Designing a minibinder against a DUF2989 domain-containing protein

The target is a DUF2989 domain-containing protein from Gammaproteobacteria.

Target sequence: QERIVAELKQSNSPQALYCLWSQIGDHAARRAFLQLEGKPELETAEMQYALATFYTDRDKPKTIELLHKTLELSNGQPVNIEILKALASNYHALHDKEHAYLWAMIGKEFGVSVASTTEMKRLYGFSQEKFAALDDTASTIAKTIRNGSYTKTTLPKPNEG

Starting binder: MSREFRRFLRRFRRHLRRNPPDSLEEFLRKFFEARRRVFKITSDPAERRAYFQAIFRALLEFQ

Predicted starting complex, target first:
């Protein structure tokens, strides 16, 4: 057991650093892992998601940024629906009703439970045309997530209202 | 501890007994594979932390 911990400490891979930080509470490993932020070593879906979980209660716009990047890096593998739920929740907490609705409807495509159509109309209050446009956008984005081509540039621009 | 996680942990420990990791790379691969399973078992952060630790301890035991 002590041999493996010593081997973890000698590796500098992000997986080893995260394991030392999250399971042993190694403060030096935490600092080293966070210093890799923005570097190629963390450019995997799993490591970006680990970063997102660190920022969740610290910086919601940053959390959203990392969750989008996690989706972009997922390469059409079965999507982790917790990412979709977290996006909807973080946009909702920022009072971004359009993106909160959009990501709820994307999540619905992957089996996430959502409120009824009647309750959605009451909760969000969009026009019929805006609901239809966001539903179409959600369907399109769900396709890109399934086929591994999702980028955040497929999101509606703020002034498309 | 949920029934689903107890069943998963029993199977995971049986697998490790039969196939102990023979490198750090394999240790980490098995840890992160099992960790992904926990996200499907529970959404509660405290349960997730406890289950991650149980998986980590199991991996250490079969070294």
């Amino acid at each position: 057991q002590e041999r493996i911990v010593a081997e973890l400490k000698q590796s500098n891979s992000p997986q080893a650093l995260y394991c030392l930080w999250s399971q042993i509470g190694d403060h030096a490993a935490r600092r080293a892992f966070l210093q890799l932020e923005g570097k190629p070593e963390l450019e995997t879906a799993e490591m970006q998601y680990a970063l997102a979980t660190f920022y969740t209660d610290r910086d919601k716009p940053k959390t959203i940024e990392l969750l989008h990047k996690t989706l972009e890096l997922s390469n059409g593998q079965p999507v982790n629906i917790e990412i979709l739920k977290a996006l909807a929740s973080n946009y909702h907490a920022l009072h971004d009703k359009e993106h909160a609705y959009l990501w709820a409807m994307i999540g619905k495509e992957f089996g996430v439970s959502v409120a009824s159509t009647t309750e959605m109309k009451r909760l969000y209050g969009f026009s019929q045309e805006k609901f239809a446009a966001l539903d179409d956008t959600a369907s399109t984005i769900a396709k890109t997530i399934r086929n591994g081509s999702y980028t955040k540039t497929t999101l509606p621009k703020p002034n498309e209202g | 501890m949920s029934r689903e996680f107890r069943r998963f942990l029993r199977r995971f420990r049986r697998h490790l007994r039969r196939n102990p990791p023979d490198s750090l790379e394999e240790f980490l691969r098995k840890f992160f594979e099992a960790r992904r399973r926990v996200f499907k078992i529970t959404s509660d952060p405290a349960e997730r932390r406890a289950y991650f630790q149980a998986i980590f301890r199991a991996l250490l035991e079969f070294q």

All structures and binding changes described here come from computational prediction, not from measurement.

What happens when the starting binder, our first reference, receives F32M/L60R? Predicted binding is reduced. In the binder's second helix, F32 lies against target Q15, Y18, E46 and M47, whereas methionine keeps only Q15 and E46. In the third helix, L60 meets target Q1 and I4, while arginine only grazes I4, V5 and I24. Either loss could matter, and the reference stays.

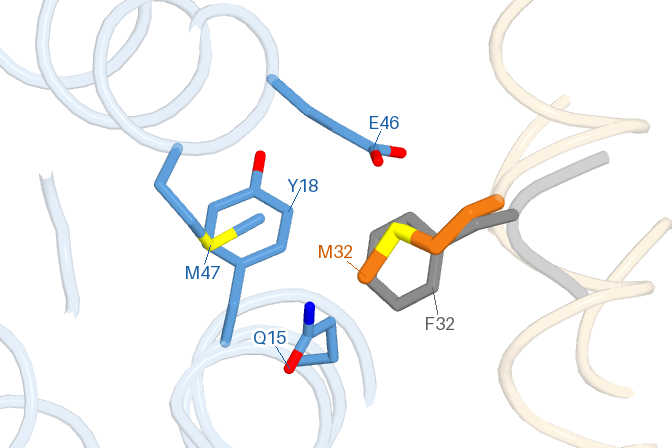
F32M near target Q15, Y18, E46 and M47, with the old side chain gray, the new one orange and target residues blue. Here and below, any dashes link polar atoms that lie close in one sampled model; the text counts only contacts that most of the models share.

How does R36A/Q63I fare? Predicted affinity decreases. Alanine cannot make the salt bridge between binder R36 and target E46, while isoleucine at the binder's C-terminus touches target I4 as glutamine did. The lost charge pair is the more visible explanation, though it is not tested alone.

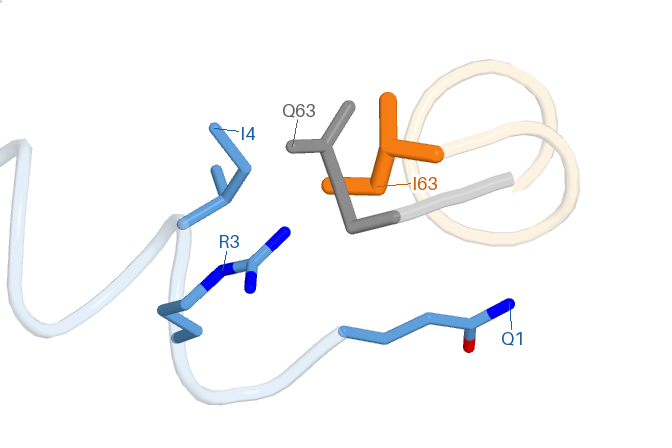
Q63I near target Q1, R3 and I4.

What about F27M/L28D/F31H/F52N? This design is predicted to bind far worse, and it cannot be placed reliably on the target. In the reference, binder F27 covers target I4, L28 sits among target L8, Q15, A16 and C19, F31 meets target C19 and Q23, and F52 brushes that same Q23. Putting charged or polar groups on this largely hydrophobic face is probably costly, since they must shed water to bind.

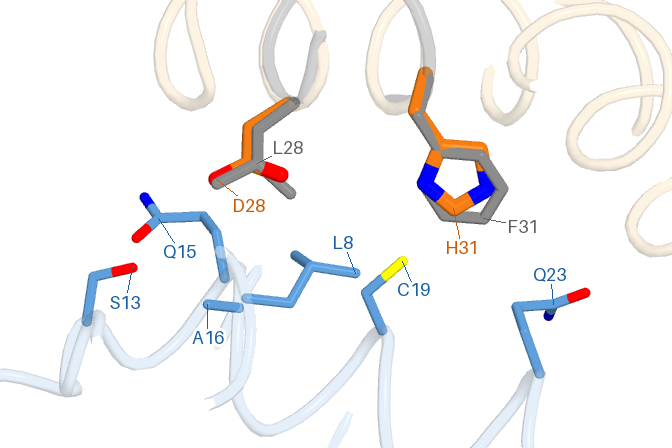
L28D and F31H, laid onto the reference pose, near target L8, Q15, A16, C19 and Q23.

How does the binder respond to L28W/S43H/L60N/Q63L? The combination is strongly disfavored by the calculation, with no trustworthy binding arrangement. Tryptophan may be too bulky for the space that binder L28 fills, and asparagine replaces the nonpolar L60 beside target I4. Binder S43, a loop residue skimming target E82, and the terminal Q63 change too, so the cause stays uncertain.

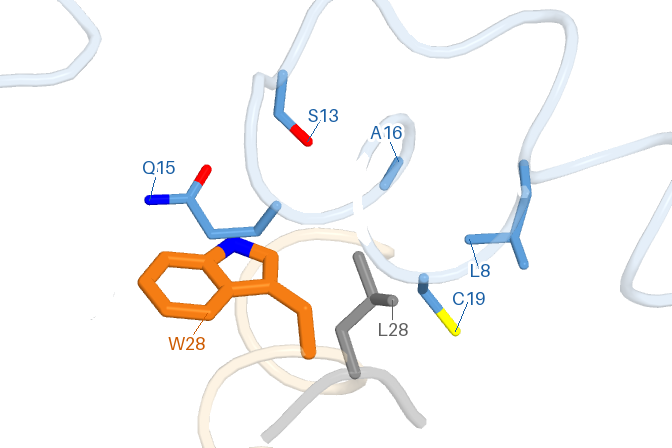
L28W near target L8, S13, Q15, A16 and C19.

What does F31W/K40S/F56Y/Q63S do? Predicted binding is improved, and this design becomes the reference. The larger ring of binder W31 keeps target C19 and Q23 and also reaches Y18. In the third helix, Y56 retains target C19, Q23 and I24 but gives up L8. Binder S63 still touches target I4, and position 40 has no lasting contact before or after. Tryptophan's wider coverage is a plausible source of the gain, but the four mutations share the credit.

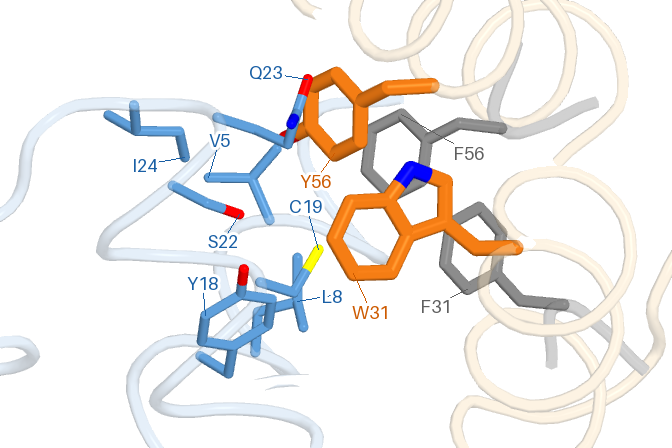
F56Y and F31W near target L8, Y18, C19, Q23 and I24.

Where does L28K/R35N/R48Q/L60M lead? Predicted affinity decreases sharply, and the model finds no convincing complex. Lysine brings a charge to the leucine site beside target L8 and A16, and asparagine may be too short to reproduce the hydrogen bond from binder R35 to target Y18. Binder L60 touches target I4 in this reference, while R48 has no stable partner. The first two mutations are the likelier suspects.

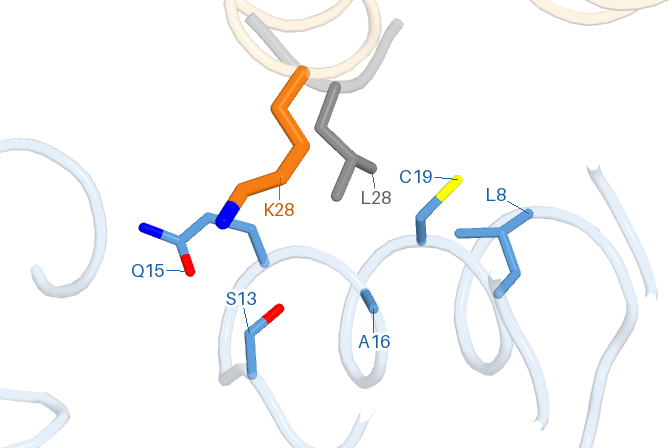
L28K, laid onto the reference pose, near target L8, Q15, A16 and C19.

What is the effect of F32M/Y56F? The pair is predicted to be advantageous and is carried forward. Binder F56 meets target C19, Q23 and I24 just as tyrosine did, while M32 keeps only E46 of the former ring's target neighbors, so the contacts do not explain the gain. F32M also appeared in the disfavored first design. Its value may depend on having W31 next door, or L60R may have caused that earlier loss.

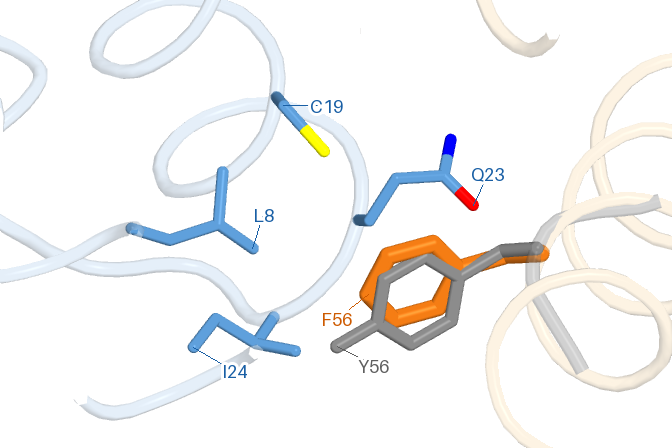
Y56F near target L8, C19, Q23 and I24, with the old binder laid onto the new pose.

How does L24Y/F56R compare? It is predicted to be very damaging, leaving the binder without a dependable position. Binder L24, early in the second helix, normally rests against target E7 and L8, where tyrosine needs more room. Arginine at binder position 56 substitutes a charged chain for the ring beside target C19 and I24. Either crowding or a poorly accommodated charge could be responsible.

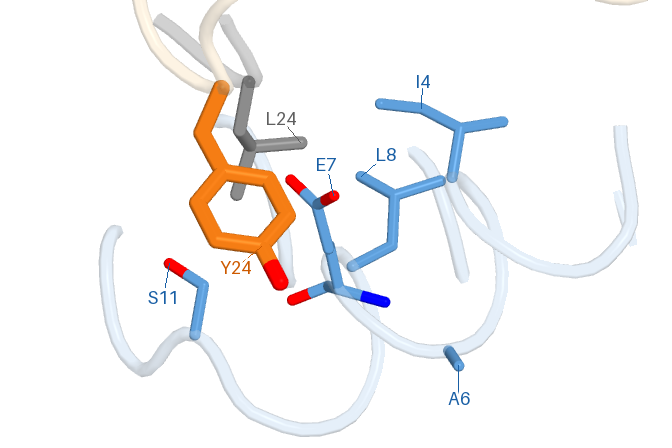
L24Y, laid onto the reference pose, near target I4, E7, L8 and S11.

What follows from K30Q/F39E? Predicted affinity increases, making this the new reference. Binder F39, late in the second helix, simply leans on target Y49. Glutamate keeps that contact, adds a hydrogen bond to the tyrosine and also touches target E82, although binder R35 loses its nonpolar contact with target Y18. Binder position 30 stays clear of the target, so the new hydrogen bond is the more likely source of the gain.

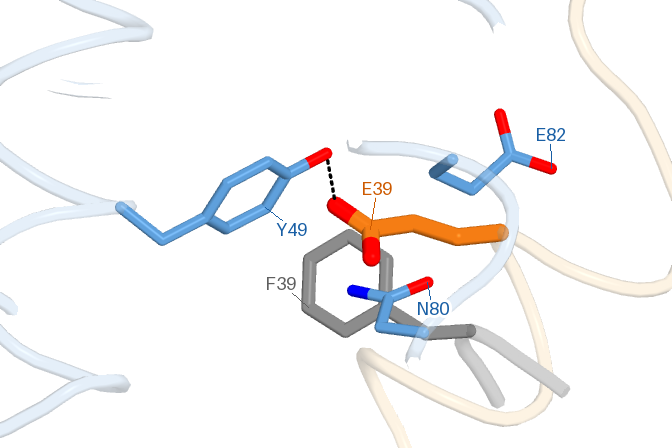
F39E near target Y49, N80 and E82.

What if W31F/M32F/E39F/S40K restores four starting residues? Predicted binding is greatly reduced. Binder F31 no longer reaches target Y18, F39 cannot hydrogen-bond to target Y49, and K40 loses serine's faint contact with target E82. The hydrogen bond from binder R35 to target Q23 also disappears. Meanwhile binder F32 spreads across target Q15, Y18, C19, E46 and M47, so broader contact at one position does not guarantee a better prediction.

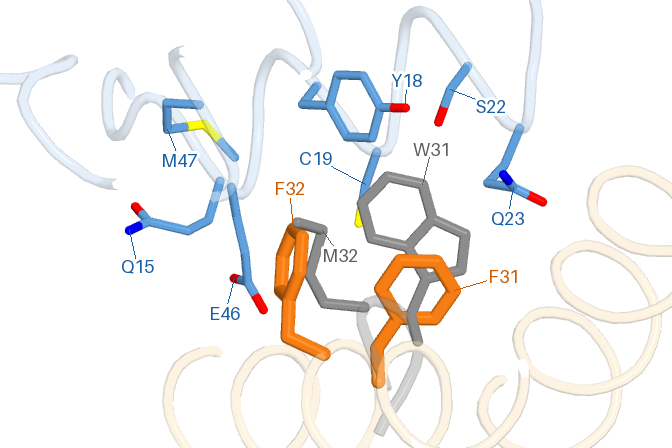
M32F and W31F near target Q15, Y18, C19, Q23, E46 and M47.

What does the calculation make of R35H/L60Y? This design is predicted to bind much worse. The long binder R35 hydrogen-bonds to target Y18 and Q23, whereas the shorter histidine merely rests against Y18. Binder Y60 keeps target Q1 and adds V5, but elsewhere E39 loses its packing with target Y49 and E82. Arginine's reach and hydrogen bonding appear useful, though the tyrosine may share the blame.

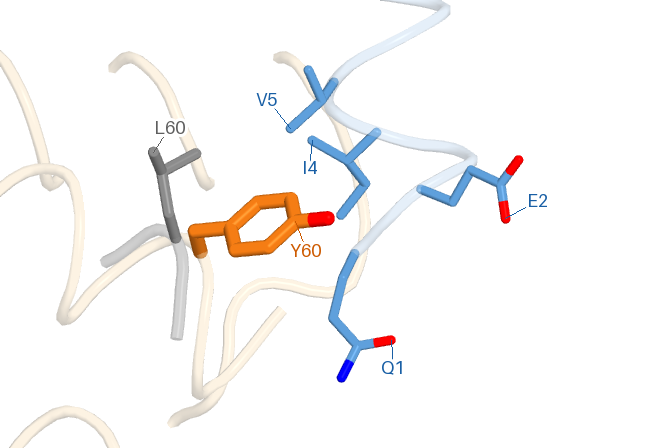
L60Y near target Q1, E2, I4 and V5.

How does L28K/E61H turn out? Predicted affinity drops steeply, and the binder shifts on the target. Lysine abandons the leucine's site among target L8, Q15, A16 and C19 and only skims S11. Binder W31 loses target Y18 and Q23, and new contacts, including a salt bridge from binder R35 to target E46, do not compensate. Because binder E61 only brushed target Q1, the lysine is the more probable cause.

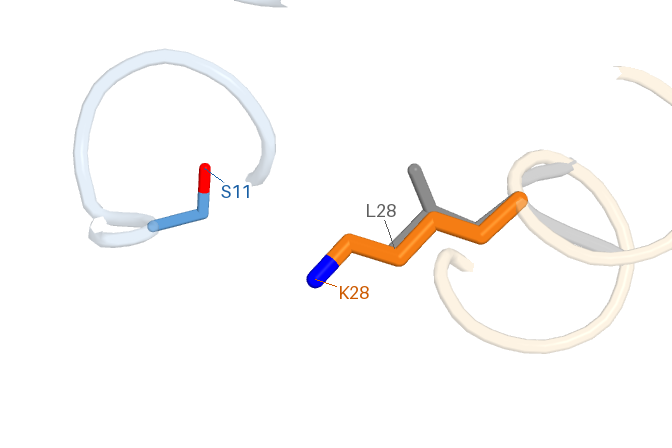
L28K near target S11, with the old binder laid onto the new pose.

And F8Y/W31Y/M32F/R57E? The set is disfavored by the calculation. Binder Y31 gains a hydrogen bond to target Q23 but loses target Y18, which binder F32 now covers. Binder R35 and the Q53 side chain give up their hydrogen bonds to target Q23. Binder positions 8, in the first helix, and 57 make no persistent target contact, so the rearrangement around positions 31 and 32 is the more evident explanation.

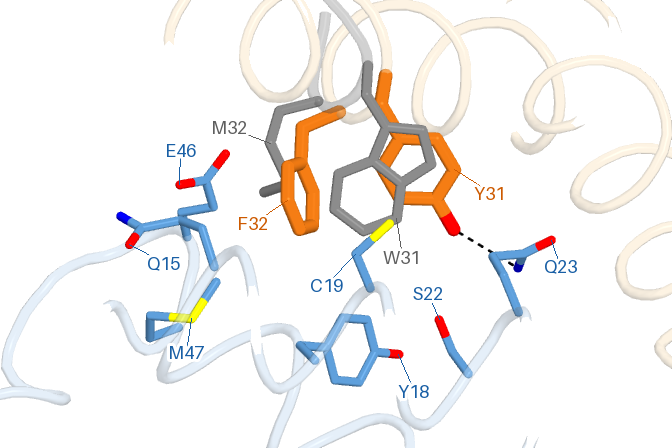
W31Y and M32F near target Q15, Y18, C19, Q23, E46 and M47.

What comes of M32A/E39Q? Predicted binding is reduced. Binder M32 lies against target E46 and M47, while alanine scarcely reaches E46. Glutamine at binder position 39, though nearly the same shape as glutamate, holds neither target Y49 nor E82. This suggests that the carboxylate is the better partner for the tyrosine hydroxyl, but the shortened side chain at 32 could also account for the decline.

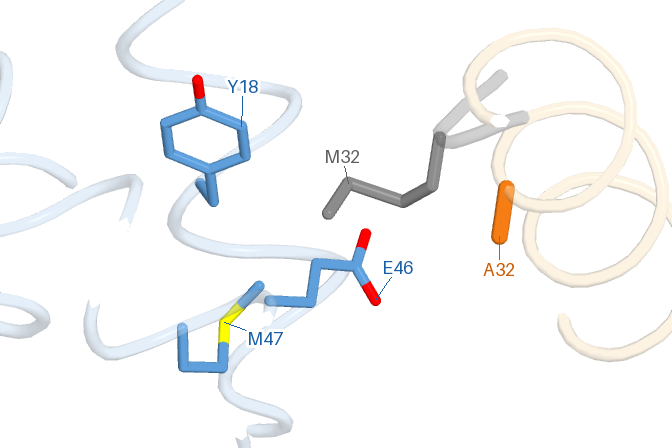
M32A near target Y18, E46 and M47.

How does the interface take F27L/F52V? The design is predicted to bind worse. Leucine at binder position 27 only grazes target I4, and V52 loses the backbone hydrogen bond that F52 makes with target Q23. Binder R35 and Q53 lose their hydrogen bonds to that residue as well. Valine has the same backbone groups, so the larger rings may help by holding the helices in position.

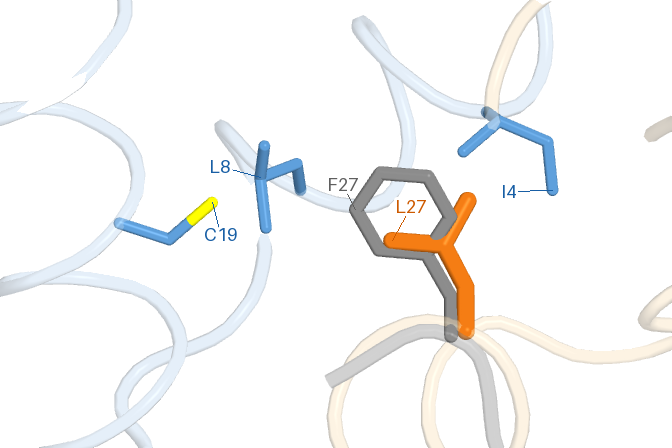
F27L near target I4, L8 and C19.

What happens with W31F/E39F? The pair is predicted to be highly damaging. Binder F31 loses target Y18, and F39 still touches target Y49 and E82 but lacks the hydrogen bond. The link from binder R35 to target Q23 goes too. With binder M32 and S40 retained this time, the result shows that W31 and E39 matter to the prediction as a pair, without dividing the credit.

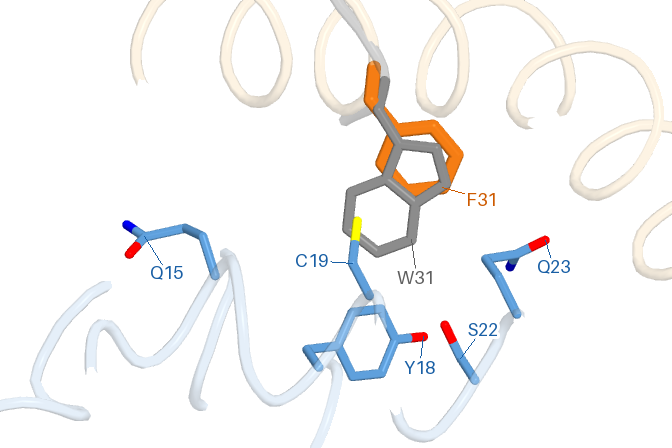
W31F near target Q15, Y18, C19, S22 and Q23.

The best design overall is therefore the reference established by K30Q/F39E. It differs from the start by K30Q/F31W/F32M/F39E/K40S/Q63S, is predicted to bind far better, and has a confidently modelled interface.

Final binder: MSREFRRFLRRFRRHLRRNPPDSLEEFLRQWMEARRRVESITSDPAERRAYFQAIFRALLEFS

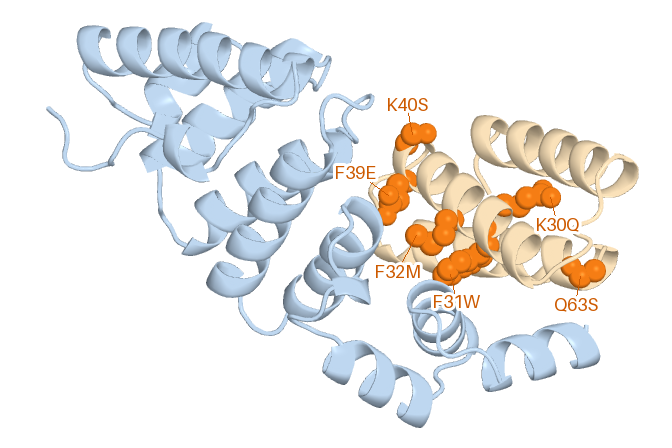
The whole final complex, with the target pale blue, the binder pale orange and the side chains that differ from the start as orange spheres.

For this target, the predictions favor a hydrophobic face on the binder's second and third helices. Binder L24 and F27 cover target I4, L28 fits among target L8, Q15, A16 and C19, and F56 meets target C19, Q23 and I24, where tyrosine also appears acceptable. Tryptophan at binder position 31 spans target Y18, C19 and Q23, with a flexible methionine at 32 against target E46 and M47. Leucine at binder position 60 is worth keeping, since no design replacing it is favored.

Around that face, the predictions favor well-placed polar partners. Binder R35 hydrogen-bonds to target Y18 and Q23, the F52 backbone and Q53 also engage target Q23, E39 bonds to target Y49, and R48 forms a salt bridge with target E82. Designs fare poorly in the calculation when they put charge or great bulk at binder position 28, charge at 56, smaller side chains at 27, 31, 35 or 52, or a neutral residue in place of E39. Every design changes several residues at once, so these preferences remain inferences from combinations.